Side-chain replacements in a nanobody modelled against a ChsH2 zinc ribbon protein

The target was an archaeal protein containing a ChsH2 rubredoxin-like zinc ribbon domain. The site lay mainly on a cysteine-bearing stretch of loops and included part of a strand near the C-terminus.

Target sequence: MNFDTELENGNFIVAECKHCQKIVWPPSDFCNKCFRDVSWRKGAHEGKIIEFSRKNDSYFCLIEIEKSIRLIGKLSRGIPVEGQQVKIEKCGIENKNYNFEISLL

Starting nanobody: QVQLQESGGGLVQAGGSLRLSCAASGRTFGIVNMGWFRKAPGKEREFVAAINSNDGAIYYADSVKGRFAFSRDNAKNTVYLQMNSLKPEDTAVYYCVAAVIVLTSSGTPLAYVYWGQGTQVTVSS

Predicted starting complex, target first:
């Protein structure tokens, strides 16, 4: 498993269960449904806004990617609307937390 | 932060039965899977059986279906593996394994996997 290493390098990858054929989120070497092994691939970077909140000059958006991944992305430009399409522009790890920056599409 | 304590291993003749137990303690509130894996000398570790905590579904490896029965006691955070019709090829160290999902302060879920120390099962011909 190399999710953290890949994310630190700016690469967003996702796990799929070899048995269930479902996306495993949060990422893990074991499926959270059937507990079998996973395979890794590049994750989609487009998603949609489920909800959001404002902090200072930025919005923090809960976004959904590939129908089953939920993560928080920081939006620095524009005003989000629920259901709006977004794209992951950058990803990484900051202070031991996953960090995603997004833009409106 | 989850501790797993296995018991019930031992030596048994082919055709016999054993019941393994695994008790979880510590911060157990986020456990989403519990199950059993096994490791025989010279082989990679192998999935045996597991339960999904959300829907109660139980999964078995093909090699043990019909012979092994998995069960859970939610009140004690304990899972069991009833092993019947044992064969010499079932000889292995059996590990209890638990997966936990927690949320970070930013709302991001993280998965952690915890392993017990293992219990030896030896099936003689």
């Amino acid at each position: 498993m190399n999710f953290d290493t890949e994310l630190e390098n700016g690469n967003f990858i996702v796990a799929e269960c070899k048995h269930c054929q479902k996306i495993v989120w949060p990422p893990s070497d074991f499926c959270n449904k059937c507990f079998r092994d996973v395979s890794w691939r590049k994750g989609a970077h487009e998603g949609k806004i489920i909800e959001f909140s404002r902090k200072n000059d930025s919005y923090f958006c809960l976004i959904e990617i590939e129908k089953s991944i939920r993560l928080i992305g920081k939006l620095s430009r524009g005003i989000p609307v629920e259901g709006q399409q977004v794209k992951i522009e950058k990803c990484g790890i900051e202070n031991k937390n996953y960090n995603f920056e997004i833009s409106l599409l | 932060q989850v501790q797993l304590q296995e018991s019930g291993g031992g030596l048994v003749q082919a055709g016999g039965s054993l019941r393994l137990s695994c008790a979880a303690s510590g911060r157990t509130f986020g456990i989403v899977n519990m199950g059993w894996f096994r490791k025989a000398p010279g082989k990679e570790r192998e999935f045996v059986a597991a339960i999904n905590s959300n829907d109660g579904a139980i999964y078995y490896a093909d090699s043990v279906k019909g012979r092994f029965a998995f069960s859970r006691d939610n009140a004690k955070n304990t899972v069991y593996l009833q092993m019947n019709s044992l064969k010499p090829e079932d000889t292995a160290v059996y590990y209890c394994v638990a997966a936990v999902i927690v949320l970070t302060s930013s709302g991001t879920p993280l998965a952690y996997v915890y392993w017990g120390q293992g219990t030896q099962v030896t099936v003689s011909s």

All structures and reported effects came from computational prediction, and none was measured. Each design was built from and compared with the reference, the best design up to that point. Numbering is sequential along each chain, with no antibody scheme, and replaced residues always belong to the binder.

The first design had isoleucine in place of Asn33, a CDR1 residue that touched target Asn32 and Phe35 and hydrogen-bonded to the Lys33 backbone. The swap was predicted to give a far stronger binder, which became the reference. Ile33 lay against target Cys34 and Phe35, where nonpolar contact apparently outweighed the lost hydrogen bond.

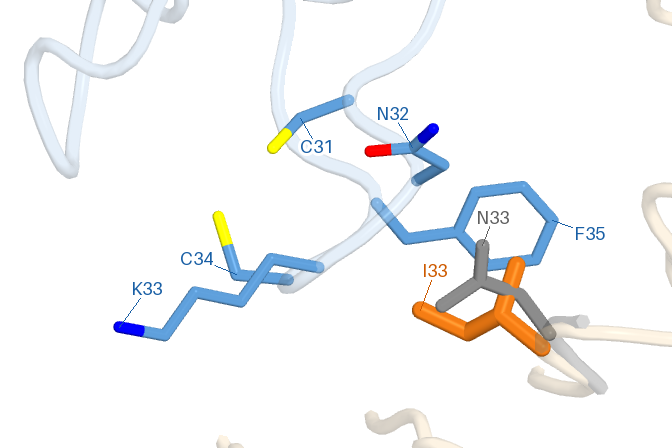
Isoleucine in place of Asn33 beside target Cys31 to Phe35, with the old side chain gray, the new one orange and target residues blue. In every panel, a dashed line is a polar contact in that particular model; the text goes by what most predictions agree on, which may be fewer bonds.

The next design put tyrosine in place of Gly35 (CDR1), serine in place of Tyr59 (CDR2) and valine in place of Leu110 (CDR3). These had respectively grazed target Phe35, contacted Lys33 and Cys34, and rested on Tyr98. Predicted binding deteriorated sharply, and no reliable pose emerged. A ring at position 35 may have crowded target Phe35, but no replacement was isolated.

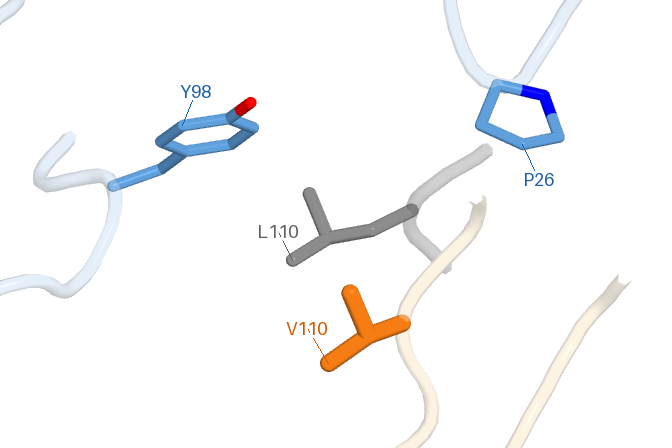
Valine in place of Leu110, laid onto the earlier pose near target Pro26 and Tyr98.

Threonine was then tried in place of Ile33, the neighbour of target Cys34 and Phe35. Against the reference, this was predicted to be a poorer binder. Thr33 kept Phe35 and hydrogen-bonded to the target Asn32 backbone, but left Cys34, while binder Asn52 lost its own bond to Asn32. Since both side chains are β-branched, isoleucine's larger nonpolar surface probably mattered.

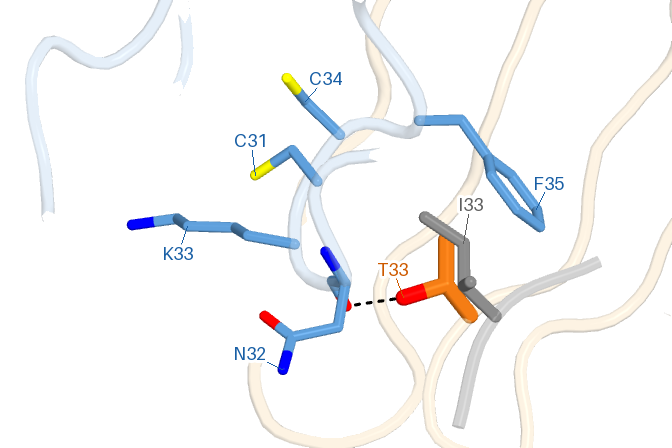
Threonine in place of Ile33 beside target Cys31 to Phe35.

Glutamate in place of Ile33 was paired with histidine in place of Tyr59, altering both residues that leaned on target Cys34. The modelled binder was far weaker and docked differently. Glu33 formed a salt bridge with target Arg54 and contacted the target's own Tyr59 and Ile79, while His59 met target Arg77. A charge may have been unwelcome beside target Phe35, although histidine could also have contributed.

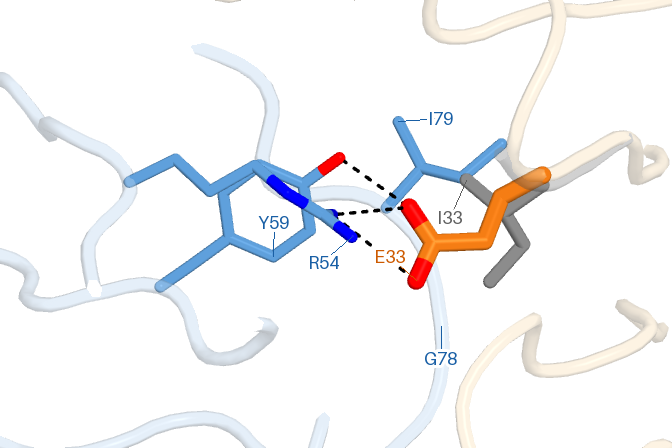
Glutamate in place of Ile33 near target Arg54, Tyr59 and Ile79, with the old binder laid onto the new pose.

Another design carried aspartate in place of Asn52 (CDR2), which hydrogen-bonded to the backbone of target Asn32 and Lys33, and tyrosine in place of Thr108 (CDR3), which touched target Tyr98. Computed binding fell steeply, with no dependable pose. Aspartate lacks asparagine's amide donor and could repel backbone carbonyls, but the added tyrosine bulk was another possible cause.

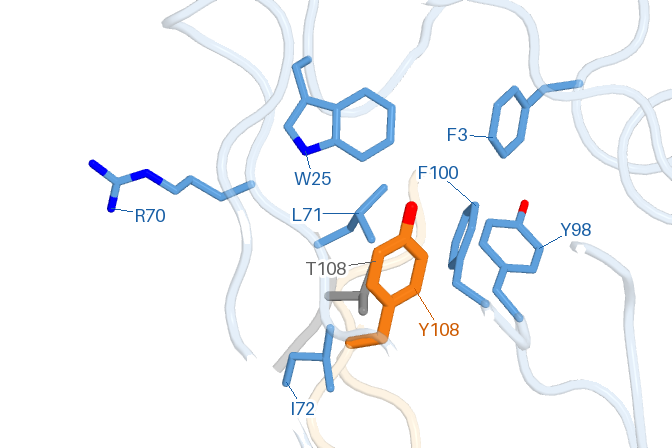
Tyrosine in place of Thr108 among target Trp25, Ile72, Tyr98 and Phe100.

Tyrosine in place of Ala50 (CDR2) was combined with proline in place of Ala111 (CDR3). The alanines had contacted target Phe35 and Pro26, respectively. A much poorer binder was predicted, and its placement was uncertain. Either the ring did not fit beside target Phe35 or proline may have strained the loop.

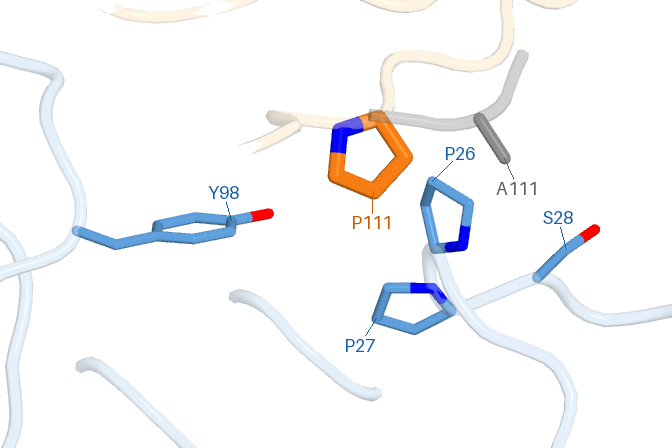
Proline in place of Ala111 near target Pro26, Pro27 and Tyr98.

Leucine in place of both Gly35 and Val97 (CDR3), neighbours of target Phe35, came with proline in place of Leu110, which lay on target Tyr98. These swaps were expected to weaken binding greatly, and the complex could not be modelled with confidence. The leucines plausibly overfilled the space for Phe35, though their effect was not separated from the proline's.

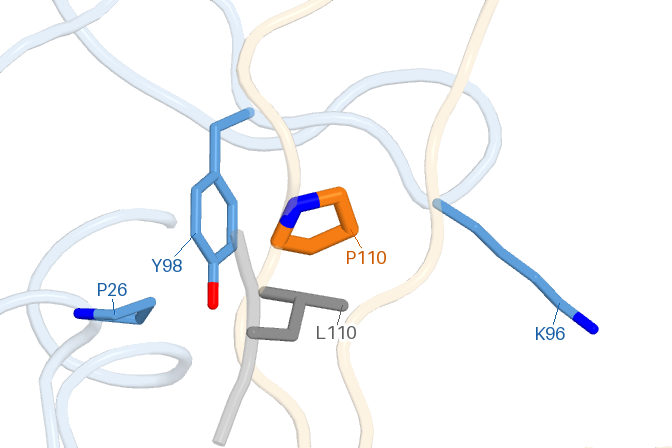
Proline in place of Leu110 near target Pro26, Lys96 and Tyr98.

Phenylalanine was tested alone in place of Pro109, a CDR3 residue resting on target Pro26. Relative to the reference, predicted binding declined. Phe109 still touched Pro26 and gained no new partner, so the contacts did not explain the loss.

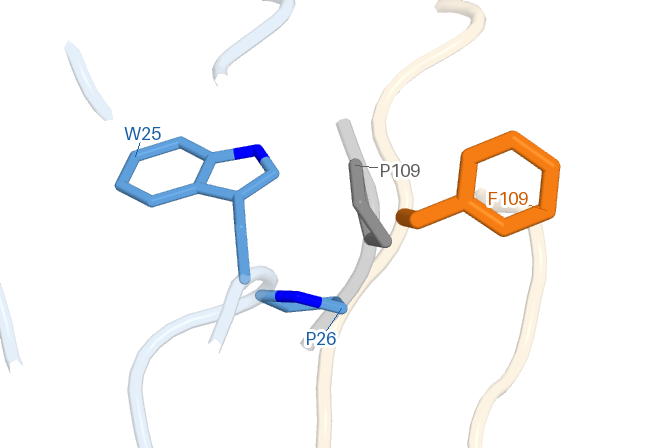
Phenylalanine in place of Pro109 beside target Trp25 and Pro26.

The following design had tryptophan in place of Ile33, leucine in place of Asn52 and threonine in place of Ile101 (CDR3). The original residues had respectively contacted target Cys34 and Phe35, the Asn32 and Lys33 backbone, and Pro26. The predicted binder was far poorer, and its pose shifted. Trp33 and Leu52 both met Phe35, while Thr101 only brushed Pro26. New CDR3 hydrogen bonds formed, but framework Phe37 and Phe47 lost target Phe35 and Arg36, respectively, suggesting that added bulk had unseated the target loop.

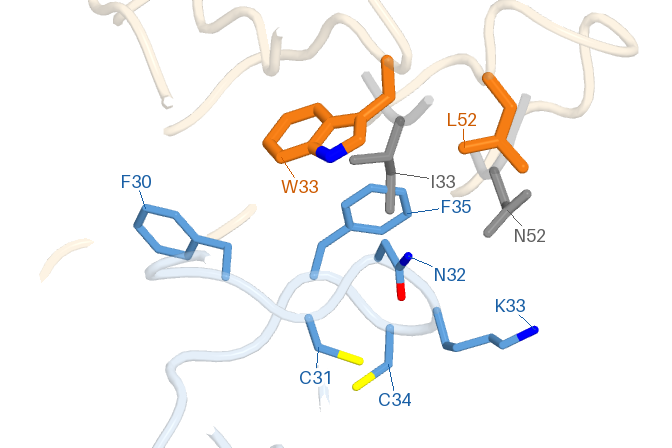
Tryptophan in place of Ile33 and leucine in place of Asn52 beside target Phe30 to Phe35.

Aspartate in place of Asn52, the partner of the target loop's backbone, was next paired with glycine in place of Pro109, which touched target Pro26. The model gave a much weaker binder with no settled pose. Both designs containing Asp52 had thus fared badly, which cast suspicion on that charge, although glycine might also have loosened CDR3.

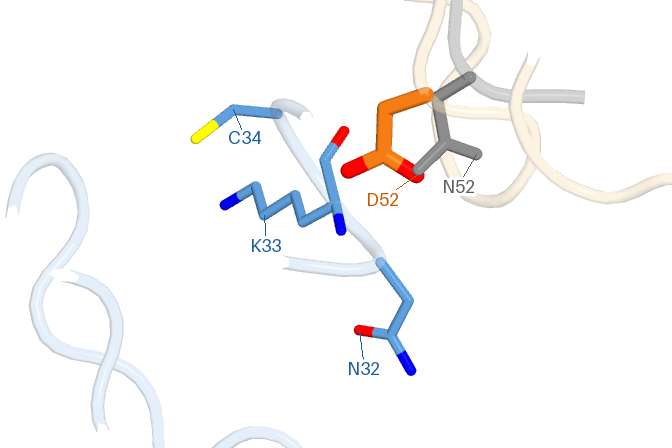
Aspartate in place of Asn52, laid onto the earlier pose near target Asn32, Lys33 and Cys34.

Histidine in place of Tyr59, which contacted target Lys33 and Cys34, was combined with glycine in place of Ser106, a CDR3 residue with no consistent partner. Predicted binding deteriorated greatly, and the pose was unreliable, leaving no contacts from which to explain the loss.

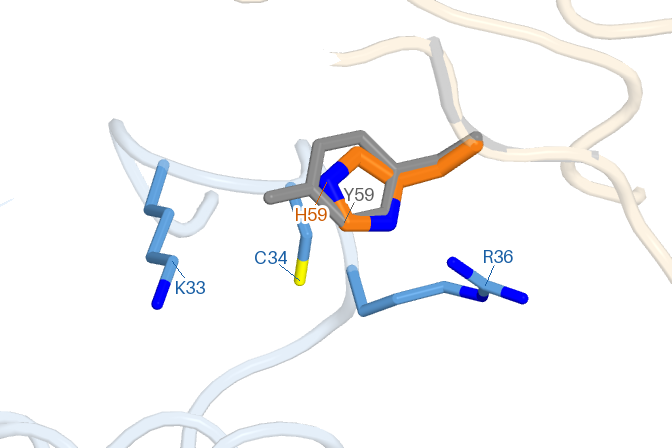
Histidine in place of Tyr59, laid onto the earlier pose near target Lys33, Cys34 and Arg36.

Glycine in place of the unengaged Ser106 was also tried with methionine in place of Ala99, a CDR3 residue touching target Phe35. This was predicted to be a better binder, and both replacements entered the reference. Met99 reached target Phe30 and Asn32 as well as Phe35, while Gly106 only grazed target Ile72. The flexible methionine plausibly filled space between the aromatic rings, although it was not tested alone. The tolerance of Gly106 here pointed to His59 as the preceding design's liability.

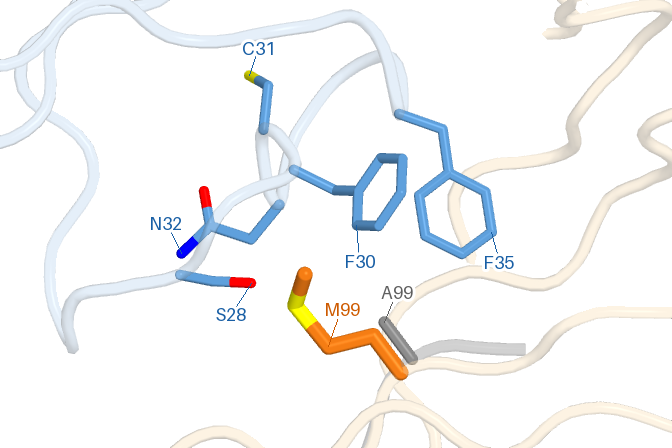
Methionine in place of Ala99 among target Phe30, Asn32 and Phe35.

A further design put aspartate in place of Asn54 (CDR2), glutamine in place of Pro109 and arginine in place of Leu110. Asn54 had no steady partner, while the others touched target Pro26 and Tyr98, respectively. The swaps gave a stronger binder in the model, and all were carried into the reference. Asp54 stayed unengaged and Gln109 kept Pro26. Arg110 lay along target Lys96 and Tyr98, hydrogen-bonded to the Lys96 backbone and formed a salt bridge with target Asp4. Binder Thr104, Gly106 and Thr108 also engaged target Asn97. The gain belonged to the set, though arginine offered the clearest chemical explanation.

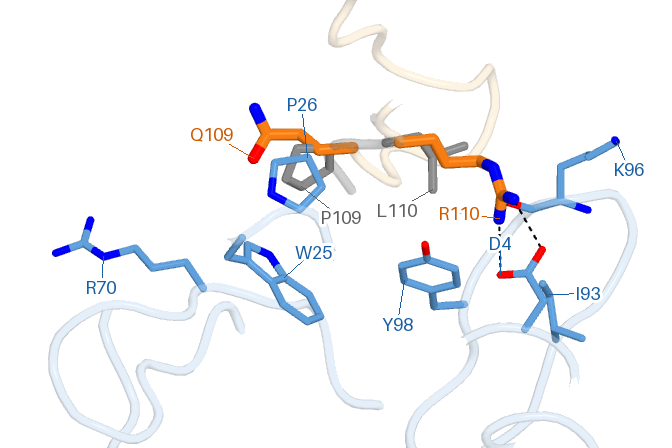
Arginine in place of Leu110 and glutamine in place of Pro109 near target Asp4, Pro26, Lys96 and Tyr98.

Tryptophan in place of Ala50 and leucine in place of Gly107 (CDR3), which touched target Phe35 and grazed Asn97, respectively, accompanied tyrosine in place of Arg110, the partner of target Asp4. Computed binding worsened sharply. Trp50 contacted target Cys34 and Phe35, and Leu107 reached Ile72. Tyr110 kept target Lys96 and Tyr98 but lacked the salt bridge. Binder Ile33 and Tyr59 both lost Cys34, so crowding by tryptophan may have compounded the loss of charge.

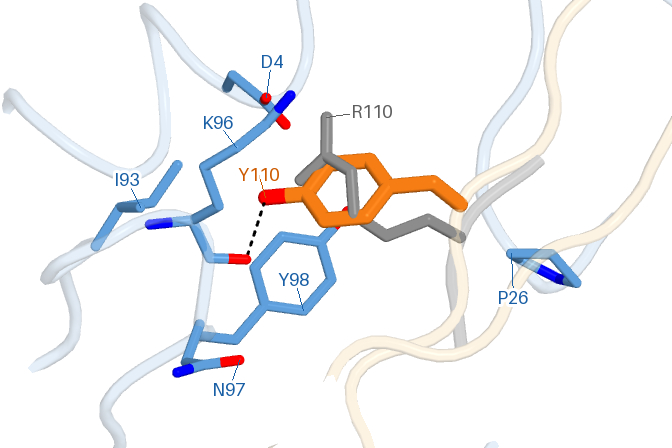
Tyrosine in place of Arg110 near target Asp4, Lys96 and Tyr98.

Isoleucine alone was then put in place of Arg110, which linked target Asp4, Lys96 and Tyr98. Against the reference, a poorer binder was predicted. Ile110 merely brushed target Pro26, and binder Gly106 and Thr108 lost target Asn97. Arginine's reach and charge therefore seemed to help anchor this part of CDR3.

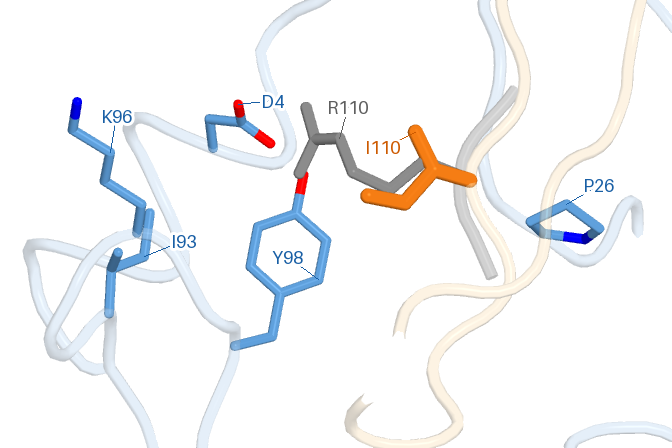
Isoleucine in place of Arg110 near target Asp4, Pro26, Lys96 and Tyr98.

Leucine in place of Ile33 and glutamate in place of Tyr59, both neighbours of target Cys34, were combined with proline in place of the salt-bridging Arg110. The result was a weaker predicted binder. Leu33 contacted target Asn32, Lys33 and Phe35, Glu59 kept Cys34, and Pro110 kept only Tyr98. CDR3 exchanged several hydrogen bonds, gaining backbone links to target Pro27 and Tyr98. Losing arginine may have sufficed, so leucine and glutamate could not be judged individually.

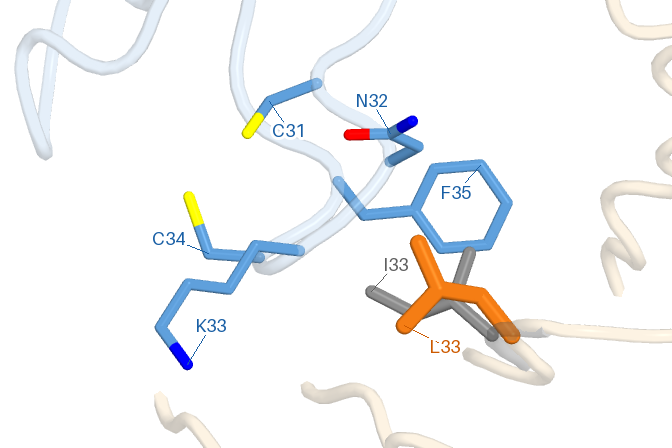
Leucine in place of Ile33 beside target Cys31 to Phe35.

Aspartate was tested alone in place of Tyr59, which rested on target Lys33 and Cys34. Predicted binding persisted essentially unchanged, and the reference was kept. Asp59 formed a salt bridge with target Arg36, which presumably offset the lost ring contacts.

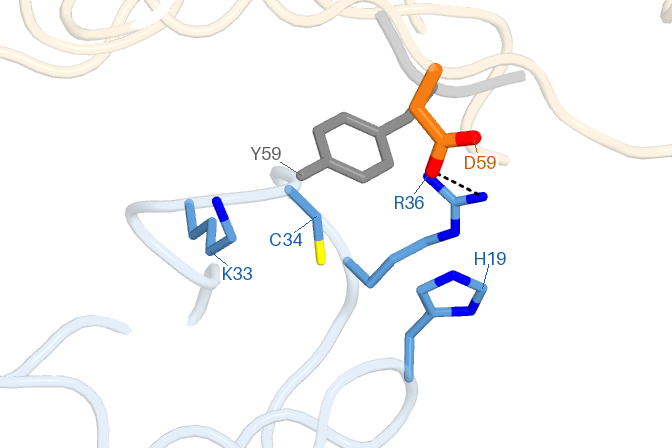
Aspartate in place of Tyr59 near target Lys33, Cys34 and Arg36.

Glycine in place of Asn52, with its bonds to the target backbone, was paired with serine in place of Asp55 (CDR2), which grazed target Lys33. Predicted affinity was about the same, and neither was adopted. Neither new residue made steady contact. The Asn52 hydrogen bonds thus appeared dispensable, and any harm from aspartate or leucine there more likely reflected charge or shape.

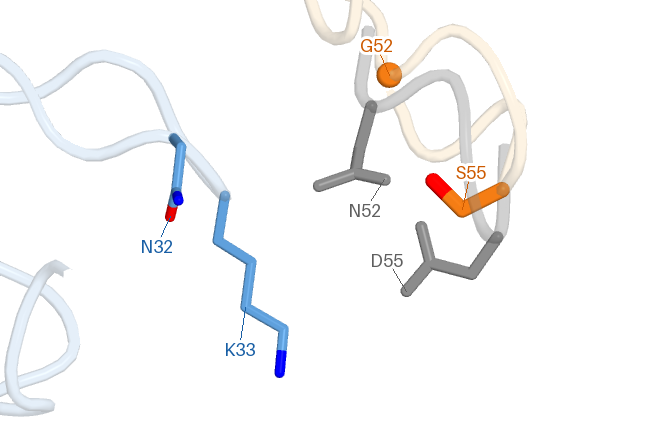
Glycine in place of Asn52 and serine in place of Asp55 near target Asn32 and Lys33.

Asparagine was put in place of Gly106, whose backbone hydrogen-bonded to target Asn97. The swap left a roughly equal binder in the model, and the reference stood. Asn106 contacted Asn97 and bonded to the target Tyr98 backbone. Binder Ser105 gained a bond to Asn97 while Thr108 lost touch with it, an apparently even exchange.

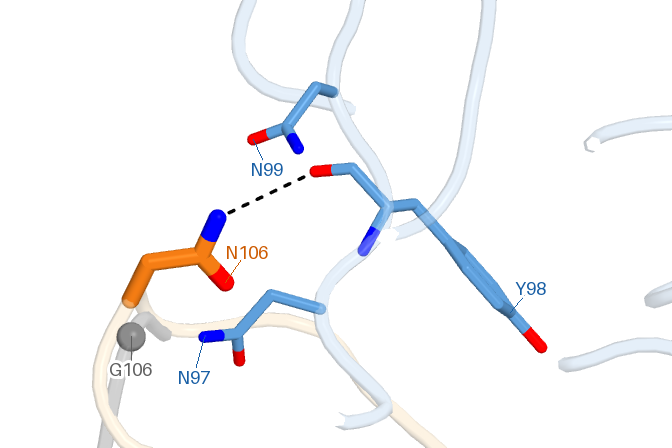
Asparagine in place of Gly106 beside target Asn97, Tyr98 and Asn99.

The best design overall carried Ile33, Asp54, Met99, Gly106, Gln109 and Arg110. It was predicted to bind far better than the starting nanobody, with a confidently modelled interface.

Final sequence: QVQLQESGGGLVQAGGSLRLSCAASGRTFGIVIMGWFRKAPGKEREFVAAINSDDGAIYYADSVKGRFAFSRDNAKNTVYLQMNSLKPEDTAVYYCVAMVIVLTSGGTQRAYVYWGQGTQVTVSS

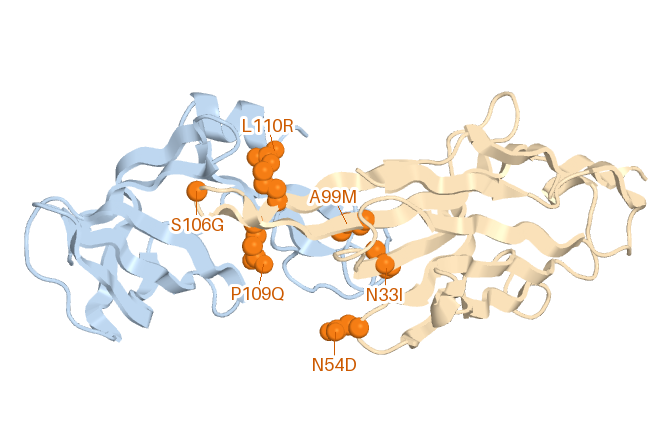
The final complex, with the target pale blue, the binder pale orange and side chains differing from the start as orange spheres.

The predictions favored a close nonpolar fit around target Phe35 and Phe30. Binder Ile33 was the best-supported choice, outperforming asparagine and threonine, and flexible Met99 spanned both rings. Phe37, Phe47, Ala50, Val97, Val113 and Trp115 completed this surface, while Ile101, Gln109 and Ala111 covered target Pro26. At position 110, the predictions favored a long, positive side chain able to lie along target Lys96 and Tyr98 and reach Asp4, with nearby small polar residues and backbone groups engaging Asn97 and Tyr98.

Position 59 accepted tyrosine or aspartate, position 52 asparagine or glycine (tested with Ser55), and position 106 glycine or asparagine. Threonine at 33, phenylalanine at 109 and isoleucine at 110 were individually disfavored. Larger residues at 35, 50 and 97, glutamate or tryptophan at 33, aspartate at 52 and histidine at 59 also appeared worth avoiding, although these were only tested alongside other replacements.